Researcher: The target is a response regulator from Polaromonas sp., with this sequence: MTDTATLNALLVEDHEDTRHVLVEAMETLTSFRFLGIVTDEASARQWLQSHEGAWSLAIIDLVLPDGSGLGVLKACRSRGPLQKVVVLTGYINSKILQHCLDLGADQIFDKSLDIENLVDYCKVHATYVGFMQDHGLVAGEQRT

The starting antibody Fv is: VH: QVQLQQSGAELVRPGTSVKISCKASGYIFTDYFMGWVKQRPGHGLEWIGDILPGVGRANYNEKFKGKATLTADTSSSTAYMQLSSLTSEDSAVYFCATHLLLDYYWGQGTTLTVSS VL: DIQMTQSSSSFSVSLGDRTTITCKASEDVRRQLAWFQQKPGNAPRLLISGATKLHTGVPSRFSGSGSGKDYTLSITSLQTEDVATYYCQQYYSDIFTFGGGTKLEIK

A model of the two together, with the target as the first chain:
Amino acid sequence: MTDTATLNALLVEDHEDTRHVLVEAMETLTSFRFLGIVTDEASARQWLQSHEGAWSLAIIDLVLPDGSGLGVLKACRSRGPLQKVVVLTGYINSKILQHCLDLGADQIFDKSLDIENLVDYCKVHATYVGFMQDHGLVAGEQRT
Amino acid sequence: QVQLQQSGAELVRPGTSVKISCKASGYIFTDYFMGWVKQRPGHGLEWIGDILPGVGRANYNEKFKGKATLTADTSSSTAYMQLSSLTSEDSAVYFCATHLLLDYYWGQGTTLTVSS
Amino acid sequence: DIQMTQSSSSFSVSLGDRTTITCKASEDVRRQLAWFQQKPGNAPRLLISGATKLHTGVPSRFSGSGSGKDYTLSITSLQTEDVATYYCQQYYSDIFTFGGGTKLEIK
């Protein structure tokens, strides 16, 4: 079940309507399936600890009811070359964009405008992971 | 229990400089912007700028460039604002405030009086 | 800079009444808008962030609404402790700006 494990995703999002929209869009339009859906920093950190290497995508909301998505983003900093971490937030400006990038985010999407762009990014990533696995290749980029 | 403790009131002469401190506790100081706000008597609130202490990057309202300098000491979890070339227009209450994304916590304020 | 305008500098309102305070931005701030309450001698207190999200510990008689350039703070069933000055703030741009404030008084 290695191919299934490498197309697994984590969603960290506390808002029910956003969770519903994202899960439906992502699982309908991409090869990702959400192996984990959590609503706070503590749950996200625990999930990441128990699923090291088992996911290829994490979608993180910055604003969480207990803790913050910045803490989750820091917990994802050390990861494999086929693991992407994206931030989805309604709080976005150039300062917060730079801060998330400094903490190791691969991409940042505006929750109110960019859902279609998020899905497109995830489609590209799913294709890339599938290609790398089919040809026995490993990306050479370092994650810190 | 986020707390921001500011240094005490200052009475200074025109043309001098002053440095106001803001000691933070109850959150990860290095991860969040520390902002500074000016309030003159009978006036509203003016954002001066902010600093990200972990990186040392400050952002300034253009109105305060050259007047205010923001720094942070991560070992003491303390942010600083220096105001230079003081005039009576700089007499105000100054607040530090931290942006925990959508949460906002304020220091108690520091009154600066510039008097000749 | 994004200018924030609160059209009324003060209101006189009866206890128990509903009142609204408006805030207009010079450009779309994408609901990245906060409301603060300030009483004399005190620091501002966060009431609402994200245009509509009530901050923990703030009474439910406060609510926020709006989008684009136009935002509203509503207070239902006004209490004596609600006498204060209310500020809106946009945090969409790198340079944050406040409205001029609206002072709420009891008739």
């Amino acid at each position: 079940m290695t191919d299934t494990a490498t197309l697994n995703a984590l969603l960290v999002e506390d808002h029910e309507d956003t969770r519903h929209v994202l899960v439906e869009a992502m699982e309908t339009l991409t090869s990702f399936r959400f192996l984990g859906i959590v609503t706070d920093e503590a749950s996200a950190r625990q999930w990441l600890q128990s699923h090291e290497g088992a996911w290829s995508l994490a979608i993180i909301d910055l604003v969480l009811p207990d803790g913050s998505g910045l803490g989750v983003l820091k917990a994802c900093r050390s990861r494999g070359p086929l693991q992407k971490v994206v931030v989805l937030t309604g709080y976005i400006n150039s300062k917060i964009l730079q801060h998330c990038l400094d903490l190791g985010a691969d991409q940042i999407f505006d929750k109110s405008l960019d859902i279609e762009n998020l899905v497109d990014y995830c489609k590209v990533h799913a294709t890339y992971v599938g290609f790398m696995q089919d040809h026995g290749l490993v990306a050479g980029e370092q994650r810190t | 229990q986020v707390q921001l403790q500011q240094s005490g009131a200052e009475l200074v002469r025109p043309g001098t400089s002053v440095k106001i401190s803001c000691k933070a506790s109850g959150y990860i100081f290095t991860d969040y912007f520390m902002g500074w706000v000016k309030q003159r008597p009978g006036h509203g609130l003016e954002w001066i700028g902010d600093i990200l202490p972990g990186v040392g990057r400050a952002n300034y309202n253009e109105k305060f460039k050259g007047k205010a300098t923001l720094t942070a000491d991560t070992s003491s979890s303390t942010a600083y604002m220096q105001l230079s070339s003081l005039t009576s227009e700089d007499s105000a209450v100054y607040f530090c405030a931290t942006h925990l994304l959508l949460d906002y916590y304020w220091g108690q304020g520091t009154t600066l009086t510039v008097s000749s | 800079d994004i200018q924030m305008t609160q059209s009324s500098s003060s209101f006189s309102v009866s206890l128990g009444d509903r009142t609204t305070i408006t805030c207009k931005a010079s450009e779309d701030v994408r609901r990245q808008l906060a409301w603060f309450q300030q009483k004399p001698g005190n620091a501002p207190r966060l009431l609402i962030s994200g245009a509509t999200k009530l901050h923990t510990g703030v009474p439910s008689r406060f609510s926020g609404s709006g989008s684009g350039k136009d935002y509203t703070l509503s207070i239902t069933s006004l209490q004596t402790e609600d006498v204060a000055t209310y500020y809106c703030q946009q945090y969409y741009s790198d340079i944050f700006t406040f409205g001029g404030g609206t002072k709420l008084e009891i008739k």

Modeller: Every structure and outcome here is a prediction, with no binding measurements behind it.

Researcher: Numbering each chain sequentially, with H: for heavy, L: for light and no prefix for the target, what do L:R30F and L:Y92N do?

Modeller: The mutant underperforms the start in silico, so the start remains the reference. L:R30 forms a salt bridge with D110, while L:Y92 only grazes I92 and N93. The mutant has no reliable pose, but phenylalanine cannot pair with a carboxylate, which may explain the loss.

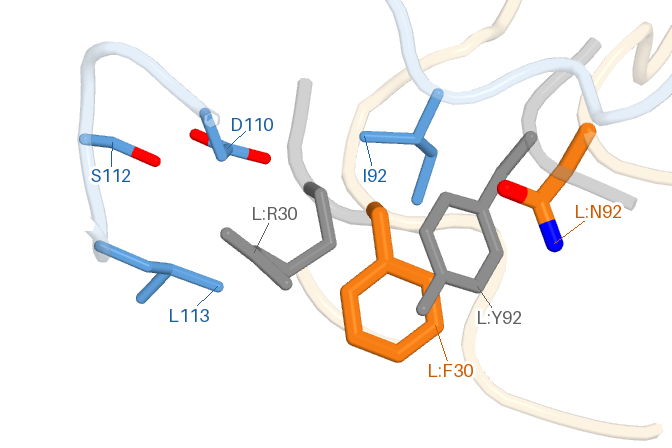
L:R30F and L:Y92N near I92, D110 and L113, with old side chains gray, new ones orange and target residues blue. Throughout, dashed lines are the polar contacts of just the one model drawn; a bond that most other predictions lack is treated as absent in the text.

Researcher: What about H:L101V with L:R30L?

Modeller: It comes out behind in the prediction. H:L101, in CDR-H3, rests against L62, V63 and Y91. The new placement is uncertain, though the shorter valine may reach this hydrophobic patch less well, and leucine cannot keep the D110 salt bridge.

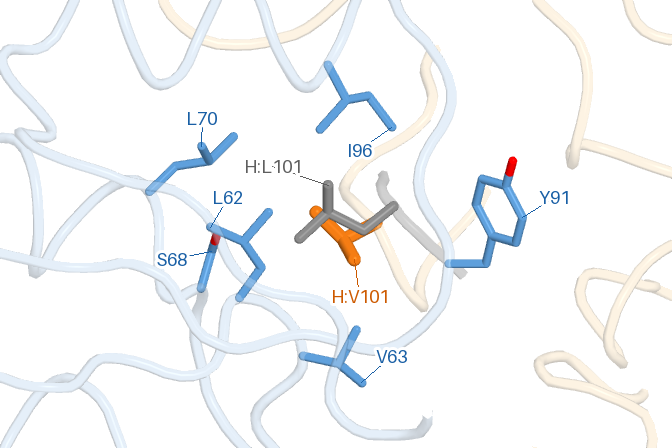
H:L101V beside L62, V63 and Y91.

Researcher: And H:F33R with H:L101Y?

Modeller: This pair underperforms badly in silico, with no dependable pose. H:F33 lies against K95, so arginine would put like charges together. Tyrosine could also crowd the patch that H:L101 occupies. Either might be responsible.

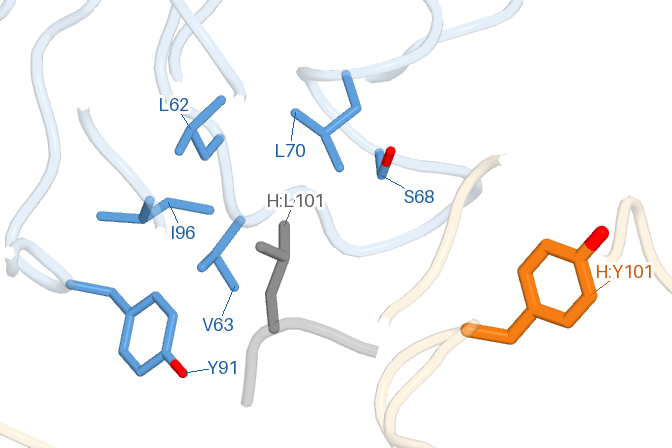
H:L101Y overlaid on the reference pose, near L62, V63 and Y91.

Researcher: How do L:R30Y and L:D94Q fare?

Modeller: They come out far behind in the prediction. L:D94 hydrogen-bonds to S94 and the backbone of K95, and a short, acidic side chain plausibly suits that helix start. Losing it along with the D110 salt bridge may be why no clear pose emerges.

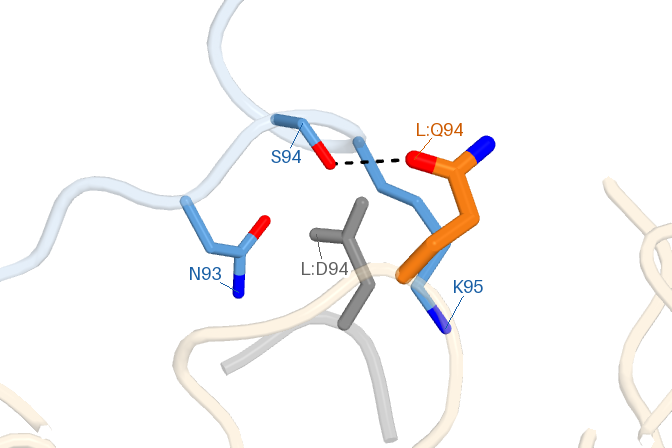
L:D94Q beside N93, S94 and K95.

Researcher: What happens with H:Y32D and H:F33Q?

Modeller: In silico, the mutant underperforms by a wide margin. H:Y32 hydrogen-bonds to S68 and leans on L70, while H:F33 meets K95. Two smaller polar residues probably sacrifice that aromatic packing, although their contacts cannot be assigned.

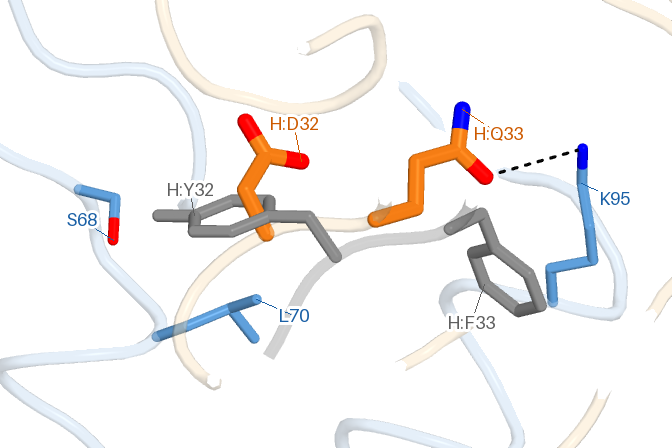
H:Y32D and H:F33Q with S68, L70 and K95.

Researcher: And H:V55T with H:L100F?

Modeller: That mutant comes out ahead in the prediction and becomes the reference, carrying both mutations forward. Neither old residue touches the target consistently, nor does H:T55. H:F100, however, packs against Y91. Elsewhere, L:D94 gains a hydrogen bond to the S94 backbone and H:L102 loses contact with V63. The added aromatic packing is a plausible cause, but neither mutation is tested alone.

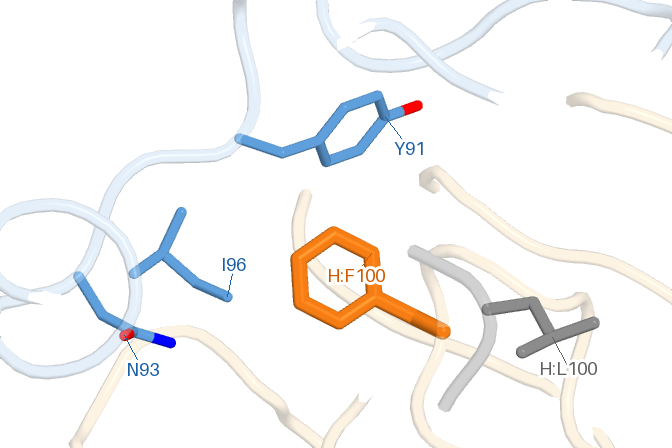
H:L100F near Y91, N93 and I96, with the old binder overlaid on the new pose.

Researcher: What follows from H:L52S and L:S93H?

Modeller: They underperform the new reference in silico. H:L52 packs against the target's H99, whereas serine hydrogen-bonds to it. L:H93 only brushes N93, as its predecessor does. Nonpolar cover over H99 may be worth more than the hydrogen bond, even with H:T55 now touching D102 and H:R57 touching Q98.

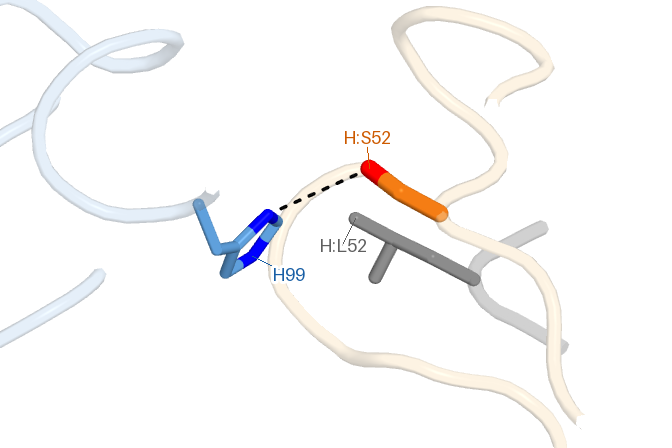
H:L52S beside the target's H99.

Researcher: How about H:D31S with L:D94K?

Modeller: It comes out far behind in the prediction and cannot be placed reliably. Serine cannot reproduce the salt bridge from H:D31 to K74, and L:K94 would bring a positive charge near K95. Both changes seem poorly matched to these target lysines.

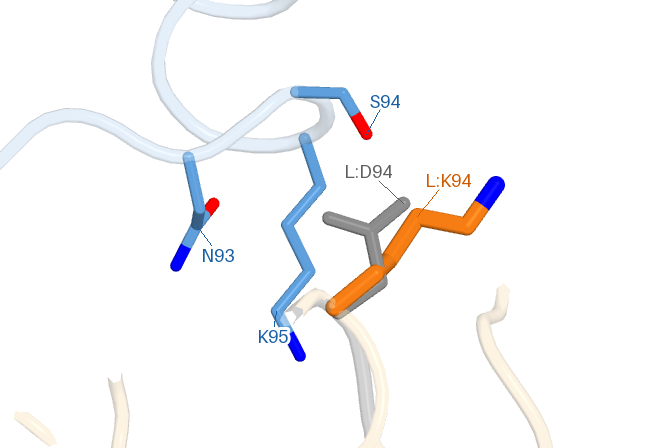
L:D94K overlaid on the reference pose, by N93, S94 and K95.

Researcher: And H:F33A with L:Y92V?

Modeller: The pair underperforms in silico. H:F33 contacts K95, I96 and H99 in the reference, but alanine keeps only K95. L:V92 merely skims S94. The pose shifts: H:H99 gains a hydrogen bond to N93, while H:Y32 loses its bond to S68 and H:L101 leaves L70. The missing ring may allow this rearrangement.

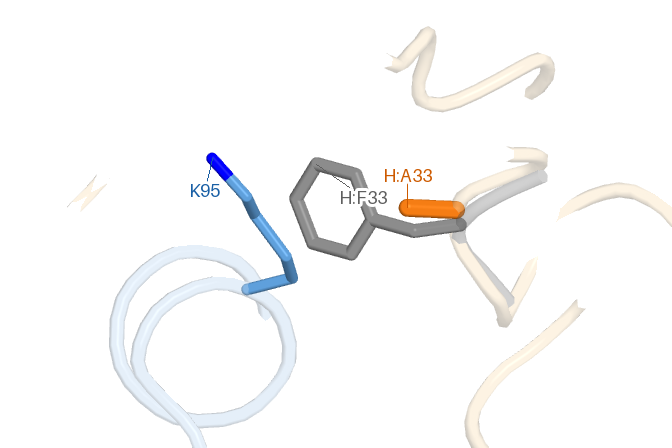
H:F33A beside K95, with the old binder overlaid on the new pose.

Researcher: What do H:Y32T and L:R30N give?

Modeller: A mutant that comes out far behind in the prediction. In the reference, L:R30 pairs with D110, hydrogen-bonds to S112 and touches L113, while H:Y32 engages S68 and L70. No trustworthy pose results, but both replacements may be too short, and asparagine lacks the charge.

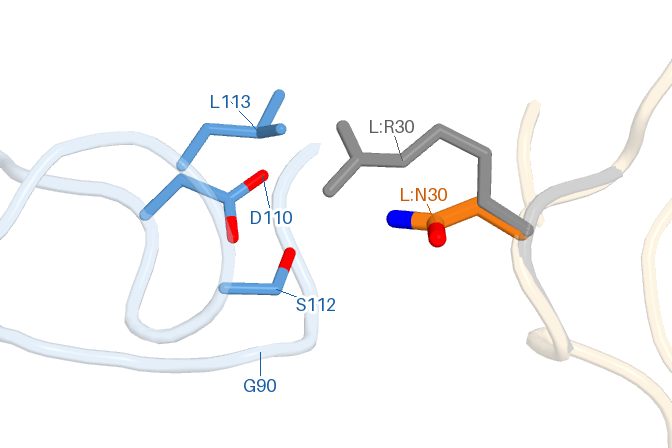
L:R30N overlaid on the reference pose, near D110, S112 and L113.

Researcher: What about H:D31W and H:R57S?

Modeller: They underperform heavily in silico, leaving the binding geometry unresolved. H:R57 hardly reaches Q98, whereas H:D31 pairs with K74 and makes a backbone hydrogen bond with H99. A bulky, neutral tryptophan could disrupt that site, though the serine may contribute too.

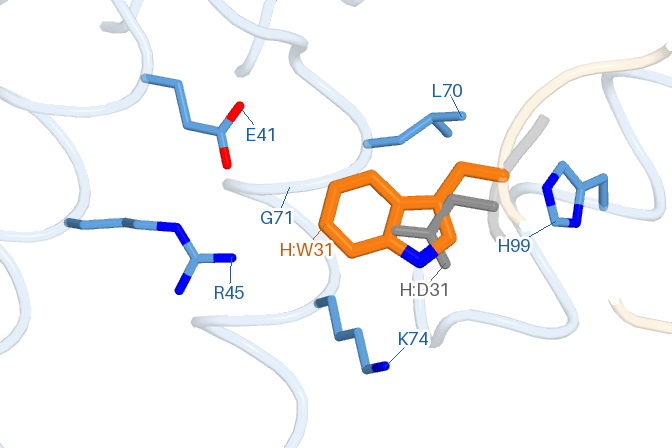
H:D31W among L70, K74 and H99.

Researcher: And H:F33P with L:Y92T?

Modeller: In the prediction, this comes out far behind. L:Y92 has only glancing contacts to lose, but proline removes the ring lying against K95, I96 and H99 and may distort CDR-H1. Without a credible pose, that remains an inference.

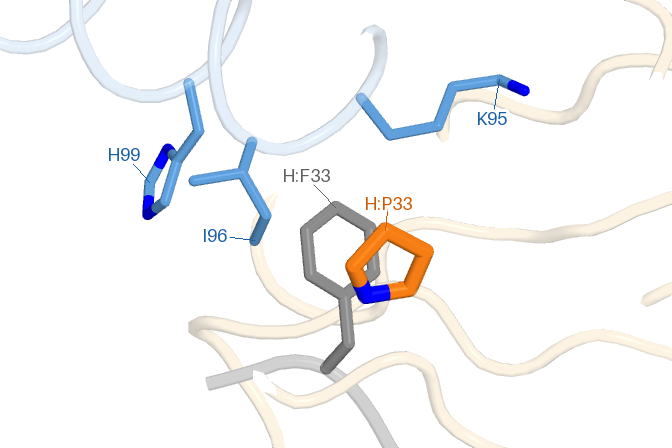
H:F33P beside K95, I96 and H99.

Researcher: How do H:F33Y and H:D50E compare?

Modeller: They underperform sharply in silico, with no settled pose. Both original residues press against K95, and H:D50 forms a salt bridge with it. The mutations add just a hydroxyl and a methylene, suggesting little spare room around this lysine.

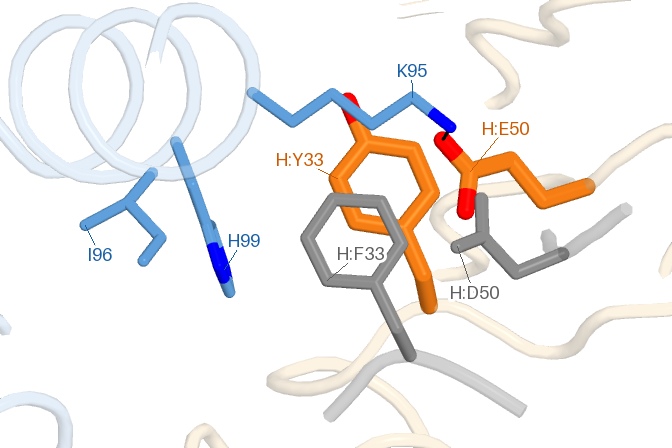
H:F33Y and H:D50E with K95, I96 and H99.

Researcher: What happens with H:G54Y and L:Y91L?

Modeller: The mutant far outperforms the reference in silico and replaces it. Where glycine has no lasting contact, H:Y54 hydrogen-bonds to R77 and packs against H99 and L103. L:L91 gives up packing on the target's Y91 and makes a backbone hydrogen bond with N93. The pose shifts, bringing H:D31 and H:F100 onto L70, while H:Y32 loses S68 and L70. Tyrosine's ring and hydroxyl appear to suit this partly polar helical surface, but the credit belongs to the pair.

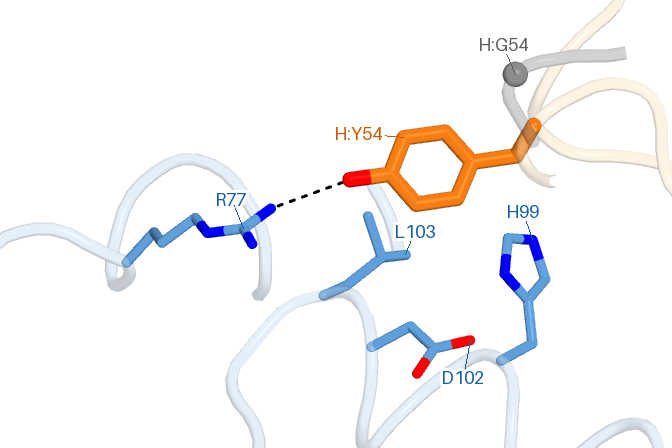
H:G54Y with R77, H99, D102 and L103.

Researcher: And H:H99Y with L:F96S?

Modeller: This one comes out ahead in the prediction, so both mutations are kept. H:H99 has no persistent target contact, whereas H:Y99 hydrogen-bonds to K95. L:S96 gives up the phenylalanine's packing on that lysine, perhaps making room for the tyrosine. L:Q32 and L:Y92 gain contacts with N93, while H:F100 loses I96 and L:R30 loses L113. The two mutations' effects cannot be separated.

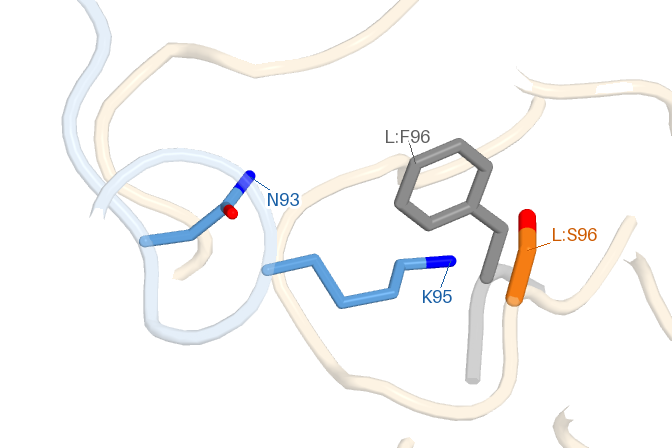
L:F96S near N93 and K95.

Researcher: Which design is best overall?

Modeller: That latest reference, which far outperforms the start in silico and has a confidently predicted interface. It carries H:G54Y, H:V55T, H:H99Y, H:L100F, L:Y91L and L:F96S: VH: QVQLQQSGAELVRPGTSVKISCKASGYIFTDYFMGWVKQRPGHGLEWIGDILPYTGRANYNEKFKGKATLTADTSSSTAYMQLSSLTSEDSAVYFCATYFLLDYYWGQGTTLTVSS VL: DIQMTQSSSSFSVSLGDRTTITCKASEDVRRQLAWFQQKPGNAPRLLISGATKLHTGVPSRFSGSGSGKDYTLSITSLQTEDVATYYCQQLYSDISTFGGGTKLEIK

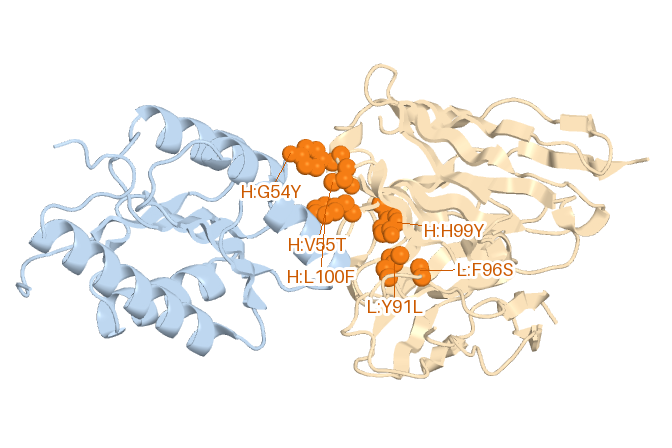
The whole final complex, with the target pale blue, the binder pale orange and side chains that differ from the start as orange spheres.

Researcher: So what does this target want from a binder?

Modeller: The predictions favor a hydrophobic CDR-H3, with H:F100 on L70 and H99, H:L101 on L62, V63 and I96, and H:L102 on V63 and Y91. Around it they favor complementary charges: H:D31 for K74, H:D50 for K95 and L:R30 for D110. K95 also takes the ring of H:F33 and a hydrogen bond from H:Y99. H:L52 and H:Y54 cover H99, with the tyrosine extending to R77, D102 and L103, while L:Q32 and L:D94 supply hydrogen bonds along I92 to K95.

Because the mutations come in pairs, single-position lessons are tentative. Still, the predictions argue against removing those charges, replacing L:D94, resizing H:L101 or shrinking H:L52. They also favor leaving H:F33 and H:D50 intact, since even conservative changes there, made together, come out far behind.